The target is endoribonuclease YbeY from Burkholderiales, possibly just one domain of it: MAGNKANQVANMAGKKRRTAAKGAFLELTLRMVGRDESQALNKQFRGKDSPTNVLTFGYEPLPEAVADLVFCLPVLTHEALQQNKSVGDHFLHMAIHGALHALGFDHQTEPEALVMEDLERALLARLGIPDPYAIGQAVAN

The starting binder was a nanobody of 113 residues: QVQLQESGGGLVQPGGSLRLSCAASGTIRNSIYLGWYRQAPGKERELVASIPVFGSPKYAESVEGRFTISRDNVKNTLYLQMNSLKPEDTAMYYCRDINRDSWGQGTQVTVSS

Modelled complex:
Amino acid sequence: MAGNKANQVANMAGKKRRTAAKGAFLELTLRMVGRDESQALNKQFRGKDSPTNVLTFGYEPLPEAVADLVFCLPVLTHEALQQNKSVGDHFLHMAIHGALHALGFDHQTEPEALVMEDLERALLARLGIPDPYAIGQAVAN
Amino acid sequence: QVQLQESGGGLVQPGGSLRLSCAASGTIRNSIYLGWYRQAPGKERELVASIPVFGSPKYAESVEGRFTISRDNVKNTLYLQMNSLKPEDTAMYYCRDINRDSWGQGTQVTVSS
Repeated sequence: MAGNKANQVANMAGKKRRTAAKGAFLELTLRMVGRDESQALNKQFRGKDSPTNVLTFGYEPLPEAVADLVFCLPVLTHEALQQNKSVGDHFLHMAIHGALHALGFDHQTEPEALVMEDLERALLARLGIPDPYAIGQAVAN
Repeated sequence: QVQLQESGGGLVQPGGSLRLSCAASGTIRNSIYLGWYRQAPGKERELVASIPVFGSPKYAESVEGRFTISRDNVKNTLYLQMNSLKPEDTAMYYCRDINRDSWGQGTQVTVSS
């Protein structure tokens, strides 16, 4: 069951948007913020008084899903440096991570985390980006 | 534990304006998706406007250009500014925390001469 759901989401997330009449799509708005704004949002909506790499705000579910992803550039830059990867690769990983959250995926249990990580690897591989879980700690919210 | 309370309804002539308010007892500021709904007698409850954390609010076609939804996280209040009111806007208006599926008790808006 989890594999089938993950495969469906991976296909949609890895492809250009289809026409609304034929299938499902995800509309994302990506925002870049600094540490202070990230911290304020994380405190307001998650109860955590610290900046974080990405926050997901899901508004509409599938089949016409709508969400905002809010990235903290200083946190992303620091994480990319610590993991010896480009900021661009790290950003794309976090964007895919946030998109999967917007589609209803989670990582609260180990089985959920493995499913989500497998999807992330598959999607990143299609973009030519190395497996982020092979060489360093995954950073997720 | 969100308690939502609408106010600002009343009787108004066609072409008039009203401003509805929705106060919350503590958690509206951490609500990610808020909206106003209305229900006219004998009809189903319908979405009037909704507002996300960022970006543009969305409006029902029948009210676009006349109504404006806004939120004030400092005052913990959701608003609906209603201009150029018409008799067909007559309804009970409800605020809703859409993600938590929490509703207020409603405030009546009556547009008649």

The site on the target combined a helical stretch (Leu41, Gln44, Phe45 and Arg46), the loop residue Gly47, and strands bearing Arg31, Phe57 to Glu60, Asp68 and Val70, among others. The nanobody approached it mainly with its CDR1 and CDR2 loops. Residues are numbered sequentially along each chain, without an antibody numbering scheme. All structures and outcomes here were computed, with designs judged at their predicted interfaces, and none was measured.

The first mutant combined two changes in the binder's CDR2, serine 56 to arginine and proline 57 to threonine. Neither original residue had a steady contact with the target. Predicted binding improved, and both changes were kept. The new residues made no steady contact either, so the contacts do not explain the gain, and neither change can be credited alone.

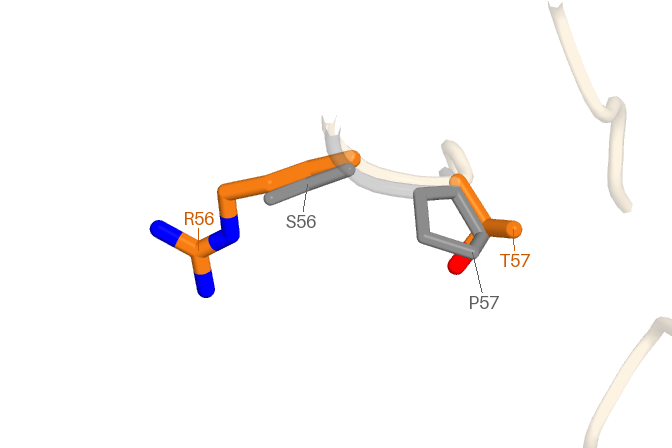
Serine 56 to arginine and proline 57 to threonine, with old side chains gray and new ones orange; target residues, blue in the close-ups, are too distant to be drawn. Dashes in these pictures mark polar contacts in a single prediction; a bond that most other predictions lack is treated as absent in the text.

In the same loop, phenylalanine 54 was changed to leucine. Its ring had packed against the target's Arg31, Leu41, Phe57, Asp68 and Val70. The modelled interaction got weaker, so phenylalanine stayed. Leu54 made a backbone hydrogen bond to Asp68 but no longer reached Leu41 or Phe57, suggesting that it was too small to cover this largely hydrophobic patch.

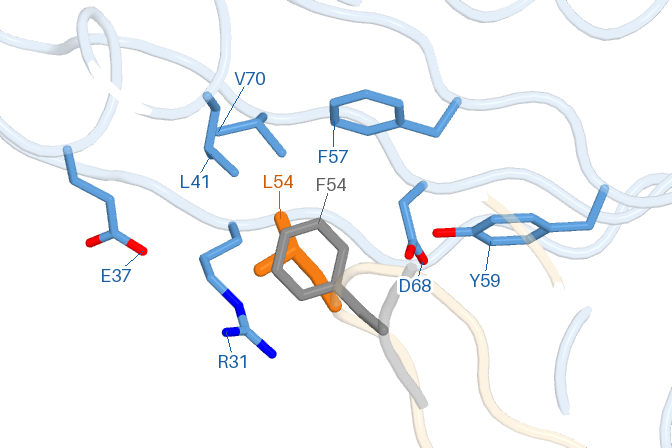
Phenylalanine 54 to leucine, with the target's Arg31, Leu41, Phe57, Asp68 and Val70.

In CDR1, isoleucine 32 to proline was paired with tyrosine 33 to phenylalanine. Ile32 had rested on the target's Phe45 and Phe57, while Tyr33 lay against Tyr59 and hydrogen-bonded to Glu60. This mutant ranked far worse and was dropped. It could not be placed confidently on the target. Proline restricts the backbone and may have distorted the loop, although the pair could not separate that effect from the loss of the tyrosine hydroxyl.

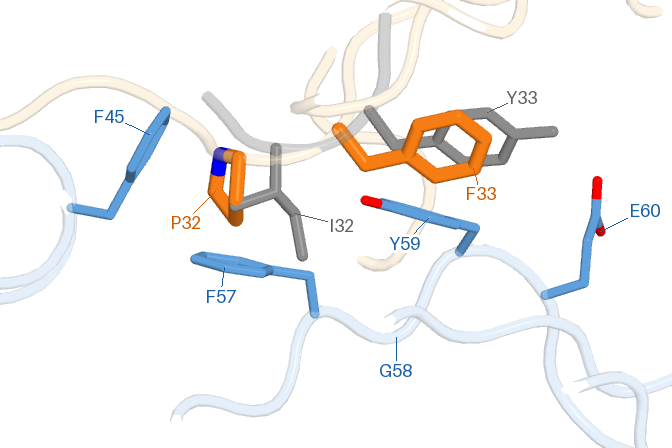
Isoleucine 32 to proline and tyrosine 33 to phenylalanine, near the target's Phe45, Phe57, Tyr59 and Glu60.

Asparagine 30 to serine altered a CDR1 residue that leaned on the target's Phe45. The mutant outperformed the best design so far in silico and replaced it. Ser30 packed against Gln44 and Phe45 and hydrogen-bonded to Gln44, including a bond between the two backbones. The binder's Arg29 gave up its own backbone bond to Gln44 and settled against Phe45 and Arg46. The smaller side chain probably let the loop sit closer to the helix.

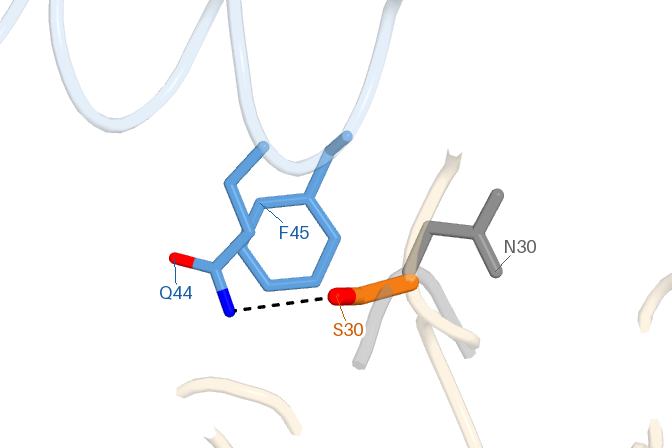
Asparagine 30 to serine, beside the target's Gln44 and Phe45.

In CDR3, asparagine 99 to leucine replaced a residue that hydrogen-bonded to the backbone of the target's Gly58. Predicted binding was essentially unchanged, and asparagine was retained. Leu99 only grazed Gly58 and Tyr59, while the binder's Phe54 traded its contact with Phe57 for a backbone bond to Asp68. The bond to Gly58 apparently mattered little, or its loss was offset.

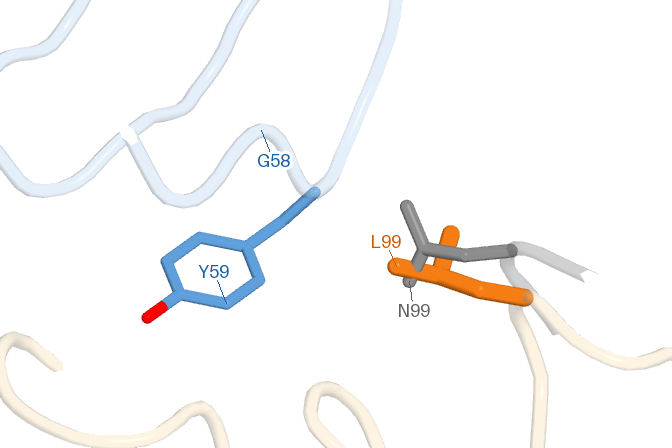
Asparagine 99 to leucine, near the target's Gly58 and Tyr59.

Arginine 29 to phenylalanine was tried in CDR1, where the arginine lay along the target's Phe45, Arg46 and Gly47. The mutant was predicted to bind far worse and was set aside. No reliable binding pose emerged. A rigid, nonpolar ring may fit poorly at the end of this helix, where a flexible polar chain can adapt.

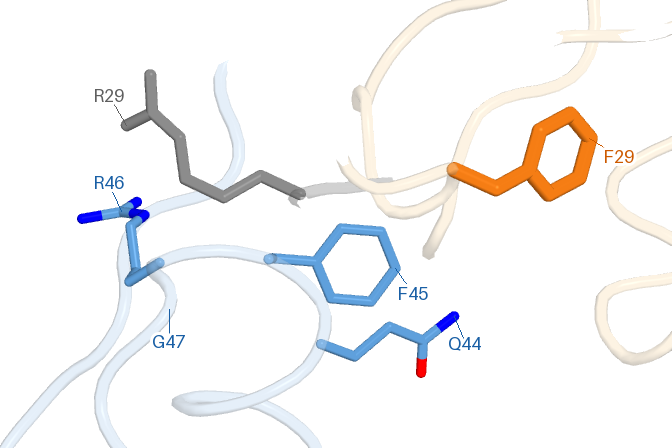
Arginine 29 to phenylalanine, laid onto the earlier design's pose, with the target's Gln44, Phe45, Arg46 and Gly47.

Another mutant joined tyrosine 33 to methionine with phenylalanine 54 to tyrosine. Tyr33 had engaged the target's Tyr59 and Glu60, and Phe54 had covered the patch around Leu41, Phe57 and Val70. Predicted binding was greatly reduced, and neither change was kept. The model found no convincing placement. Losing the ring at 33 or pushing a hydroxyl into the patch at 54 could each be responsible.

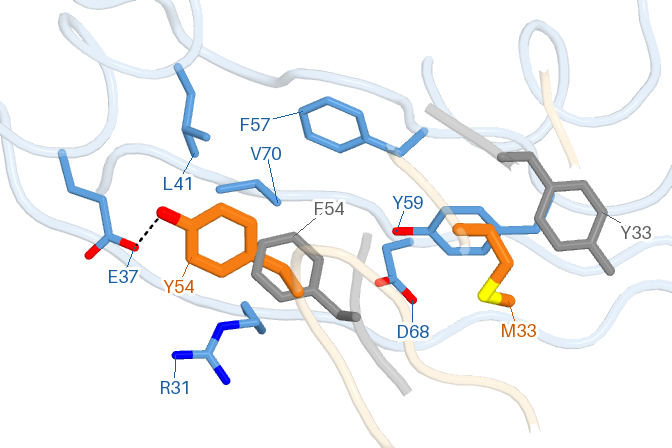
Tyrosine 33 to methionine and phenylalanine 54 to tyrosine, with target residues including Arg31, Leu41, Phe57, Tyr59 and Val70.

Valine 53 to methionine changed a CDR2 residue nestled among the target's Phe45, Phe57 and Tyr59, with a backbone hydrogen bond to Tyr59. The mutant underperformed in silico, leaving valine in place. Met53 kept the bond but stopped packing on Tyr59, as did the binder's Ile32, and the salt bridge from the binder's Lys58 to the target's Glu60 disappeared. The longer chain seems to have shifted the interface, at a cost that new backbone bonds to Asp68 did not repay.

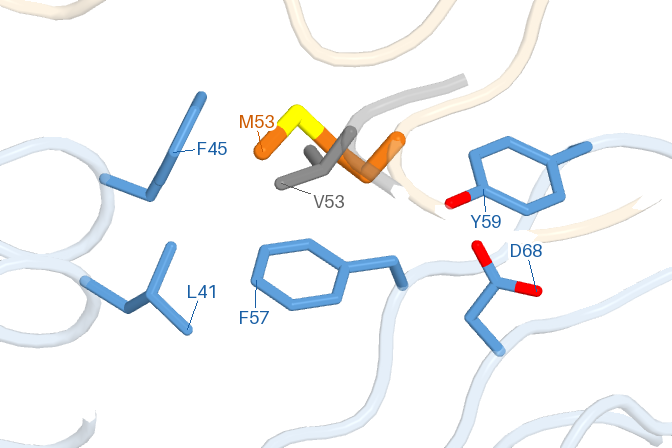
Valine 53 to methionine, among the target's Leu41, Phe45, Phe57, Tyr59 and Asp68.

Arginine 29 to glutamine returned to the residue lying against the target's Phe45, Arg46 and Gly47. The mutant ranked about level with the best design so far, which kept its arginine. Gln29 packed on Phe45 and Arg46 and hydrogen-bonded to the backbone of Arg46. Together with the phenylalanine result, this suggested that flexibility and polarity mattered more here than positive charge.

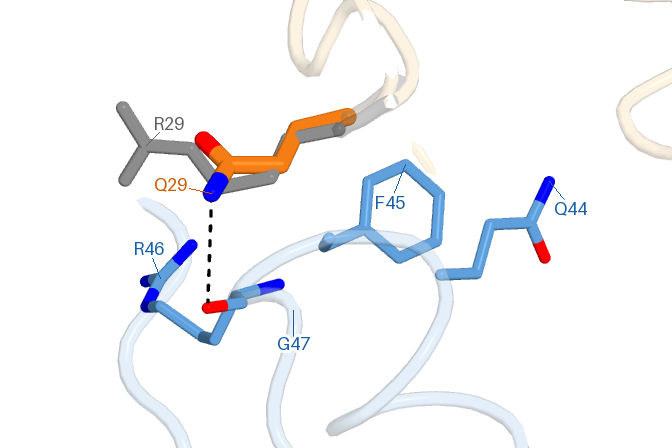
Arginine 29 to glutamine, with the target's Gln44, Phe45, Arg46 and Gly47.

Asparagine 99 to lysine put a long, charged chain in place of the amide bonded to the target's Gly58. The modelled interaction was about as strong as before, and the change was not adopted. Lys99 also bonded to the Gly58 backbone, while contacts around the binder's Ile32 and Phe54 rearranged. With leucine and lysine both tolerated, this position appeared undemanding.

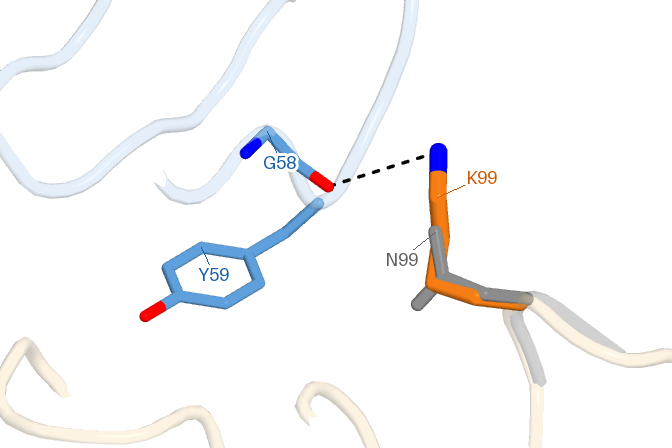
Asparagine 99 to lysine, with the old binder laid onto the new pose, near the target's Gly58 and Tyr59.

Tyrosine 33 to phenylalanine was then made alone, on the ring that lay against the target's Tyr59 and hydrogen-bonded to Glu60. Predicted binding hardly moved, and tyrosine remained. Phe33 kept the packing without the hydrogen bond, so the hydroxyl seemed dispensable. This pointed to proline as the likelier problem in the earlier pairing with position 32, though that mutant had a different parent.

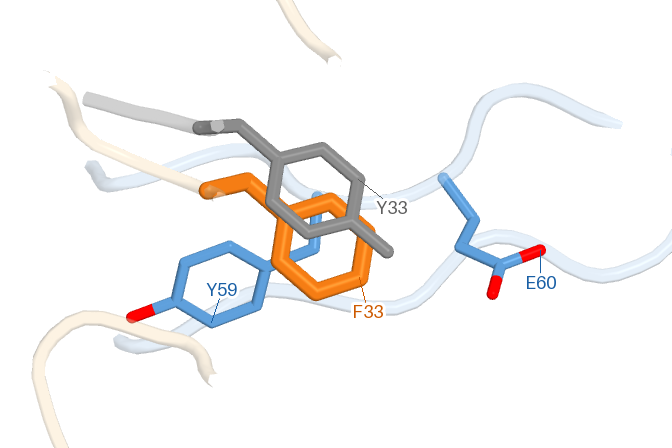
Tyrosine 33 to phenylalanine, beside the target's Tyr59 and Glu60.

Serine 30 to threonine added a methyl group to the residue that bonded to the target's Gln44 and packed on Gln44 and Phe45. The mutant ranked worse and was discarded. Thr30 only brushed those residues, and the binder's Arg29 reverted to its backbone bond with Gln44, leaving Phe45 and Arg46. Like asparagine, threonine was probably too bulky for the close approach that serine allowed.

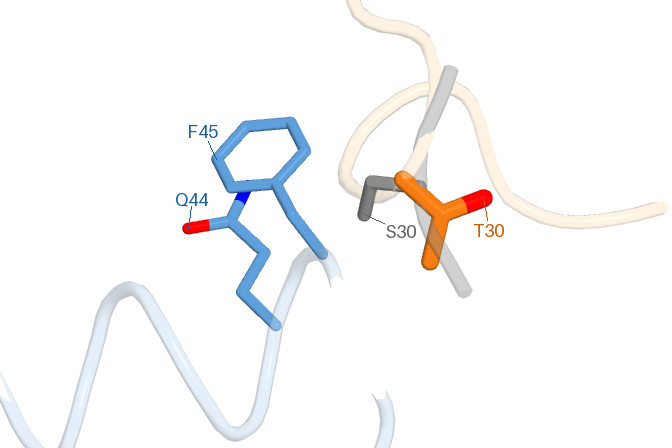
Serine 30 to threonine, beside the target's Gln44 and Phe45.

Arginine 56 to tyrosine revisited a CDR2 residue that had no steady target contact. In silico, the mutant performed about the same, and arginine was carried on. Tyr56 found no lasting partner either, consistent with a side chain that contributed little directly in this design.

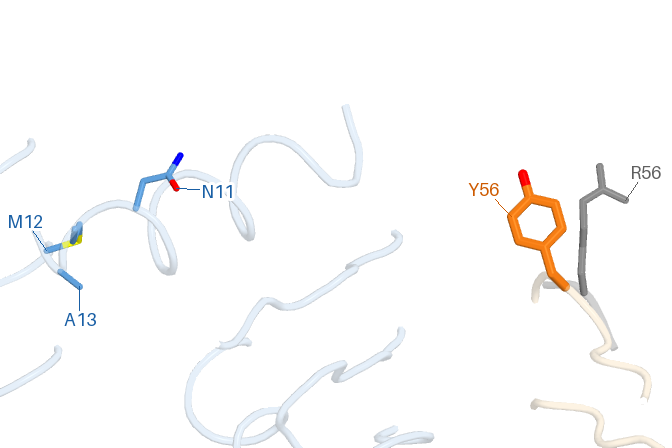
Arginine 56 to tyrosine, with the target's Asn11, Met12 and Ala13.

Tyrosine 33 to lysine placed a positive charge where the ring had met the target's Tyr59 and Glu60. Predicted binding was reduced, so the change was rejected. Lys33 packed on Tyr59 and formed a salt bridge with Glu60, but the binder's Lys58 lost its own bridge to that glutamate. Hydrogen bonds from Ser30 to Gln44 and from Val53 to Tyr59 also vanished. The new charge pair may merely have displaced an old one, while the missing ring loosened the fit.

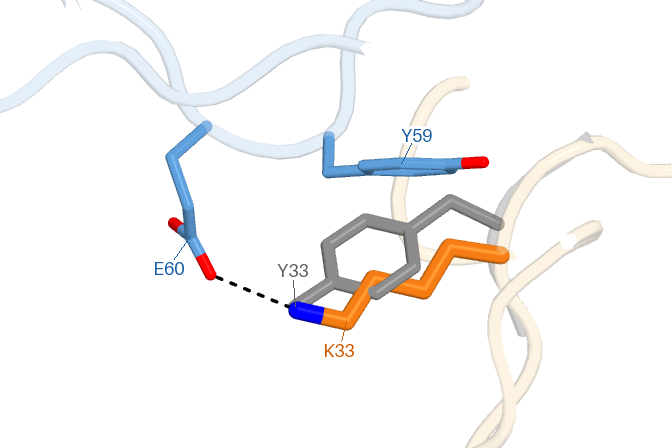
Tyrosine 33 to lysine, beside the target's Tyr59 and Glu60.

Isoleucine 28 to valine shortened a CDR1 residue in only glancing contact with the target's Gln44. The ranking stayed about the same, and isoleucine was left in place. Val28 was equally peripheral, which probably explains why trimming it mattered so little.

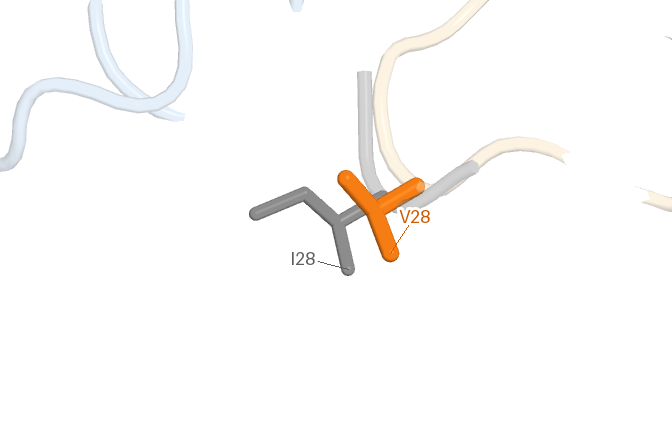
Isoleucine 28 to valine, with no target residue close enough to be drawn.

Tyrosine 33 to aspartate brought a short acidic chain to the position facing the target's Tyr59 and Glu60. The modelled interaction became much weaker, and tyrosine again stayed. The mutant had no dependable pose. Aspartate offers little surface for packing on Tyr59 and was likely repelled by Glu60.

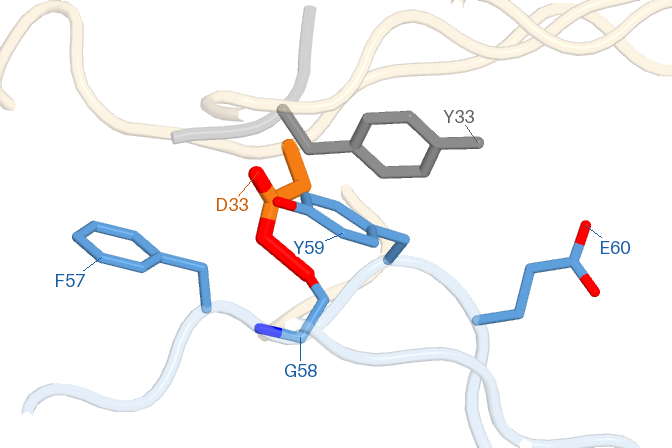
Tyrosine 33 to aspartate, near the target's Phe57, Gly58, Tyr59 and Glu60.

Proline 52 to glycine removed a CDR2 ring that packed on the target's Tyr59. The mutant was predicted to bind better and became the best design so far. Gly52 scarcely touched Tyr59, but the binder's Arg56 now packed on the target's Val66. A freer backbone may have let the loop settle into a better position, outweighing the lost packing.

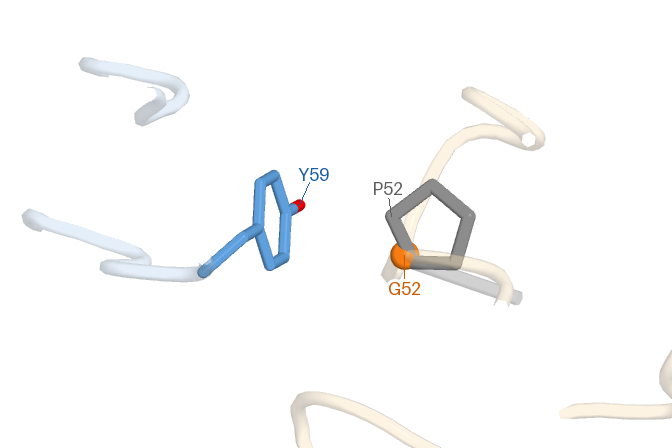
Proline 52 to glycine, beside the target's Tyr59.

That mutant was the best overall and ranked far better than the start, with a confidently predicted interface. It carried asparagine 30 to serine, proline 52 to glycine, serine 56 to arginine and proline 57 to threonine. In its model, Arg56 also formed a salt bridge with the target's Glu27 and a hydrogen bond to Thr29.

Its sequence was: QVQLQESGGGLVQPGGSLRLSCAASGTIRSSIYLGWYRQAPGKERELVASIGVFGRTKYAESVEGRFTISRDNVKNTLYLQMNSLKPEDTAMYYCRDINRDSWGQGTQVTVSS

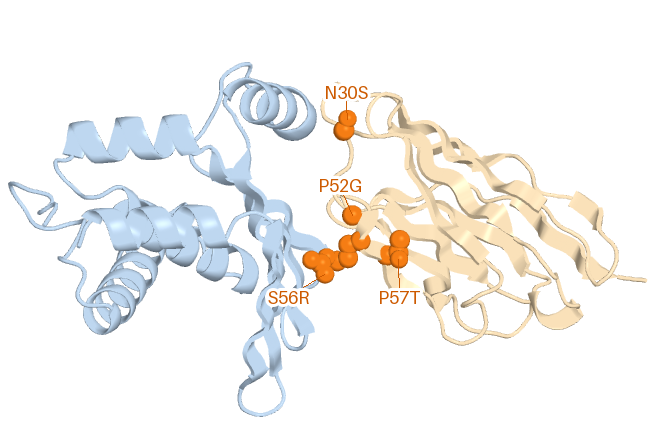
The final complex, with the target pale blue, the binder pale orange and the side chains that differ from the start as orange spheres.

Against this target, the predictions favor a hydrophobic core covering Phe45, Phe57, Tyr59 and the patch around Leu41 and Val70. The binder supplies it with isoleucine at 32, a compact valine at 53, phenylalanine at 54 and an aromatic ring at 33, where the hydroxyl appears optional. Beside the target's helix, they favor a small serine at 30 that can bond to Gln44 and a flexible polar chain at 29. In CDR2, they favor glycine at 52, with Arg56 and Thr57 supported only as a pair. Positions 28 and 99 tolerated the changes tried.

The predictions argue against extra bulk at 30, a longer chain at 53, leucine at 54, phenylalanine at 29 and a charge at 33, especially a negative one facing Glu60. Proline at 32 is suspect, as is methionine at 33 combined with tyrosine at 54. A new hydrogen bond or salt bridge did not improve predicted binding when it came at the expense of the surrounding fit.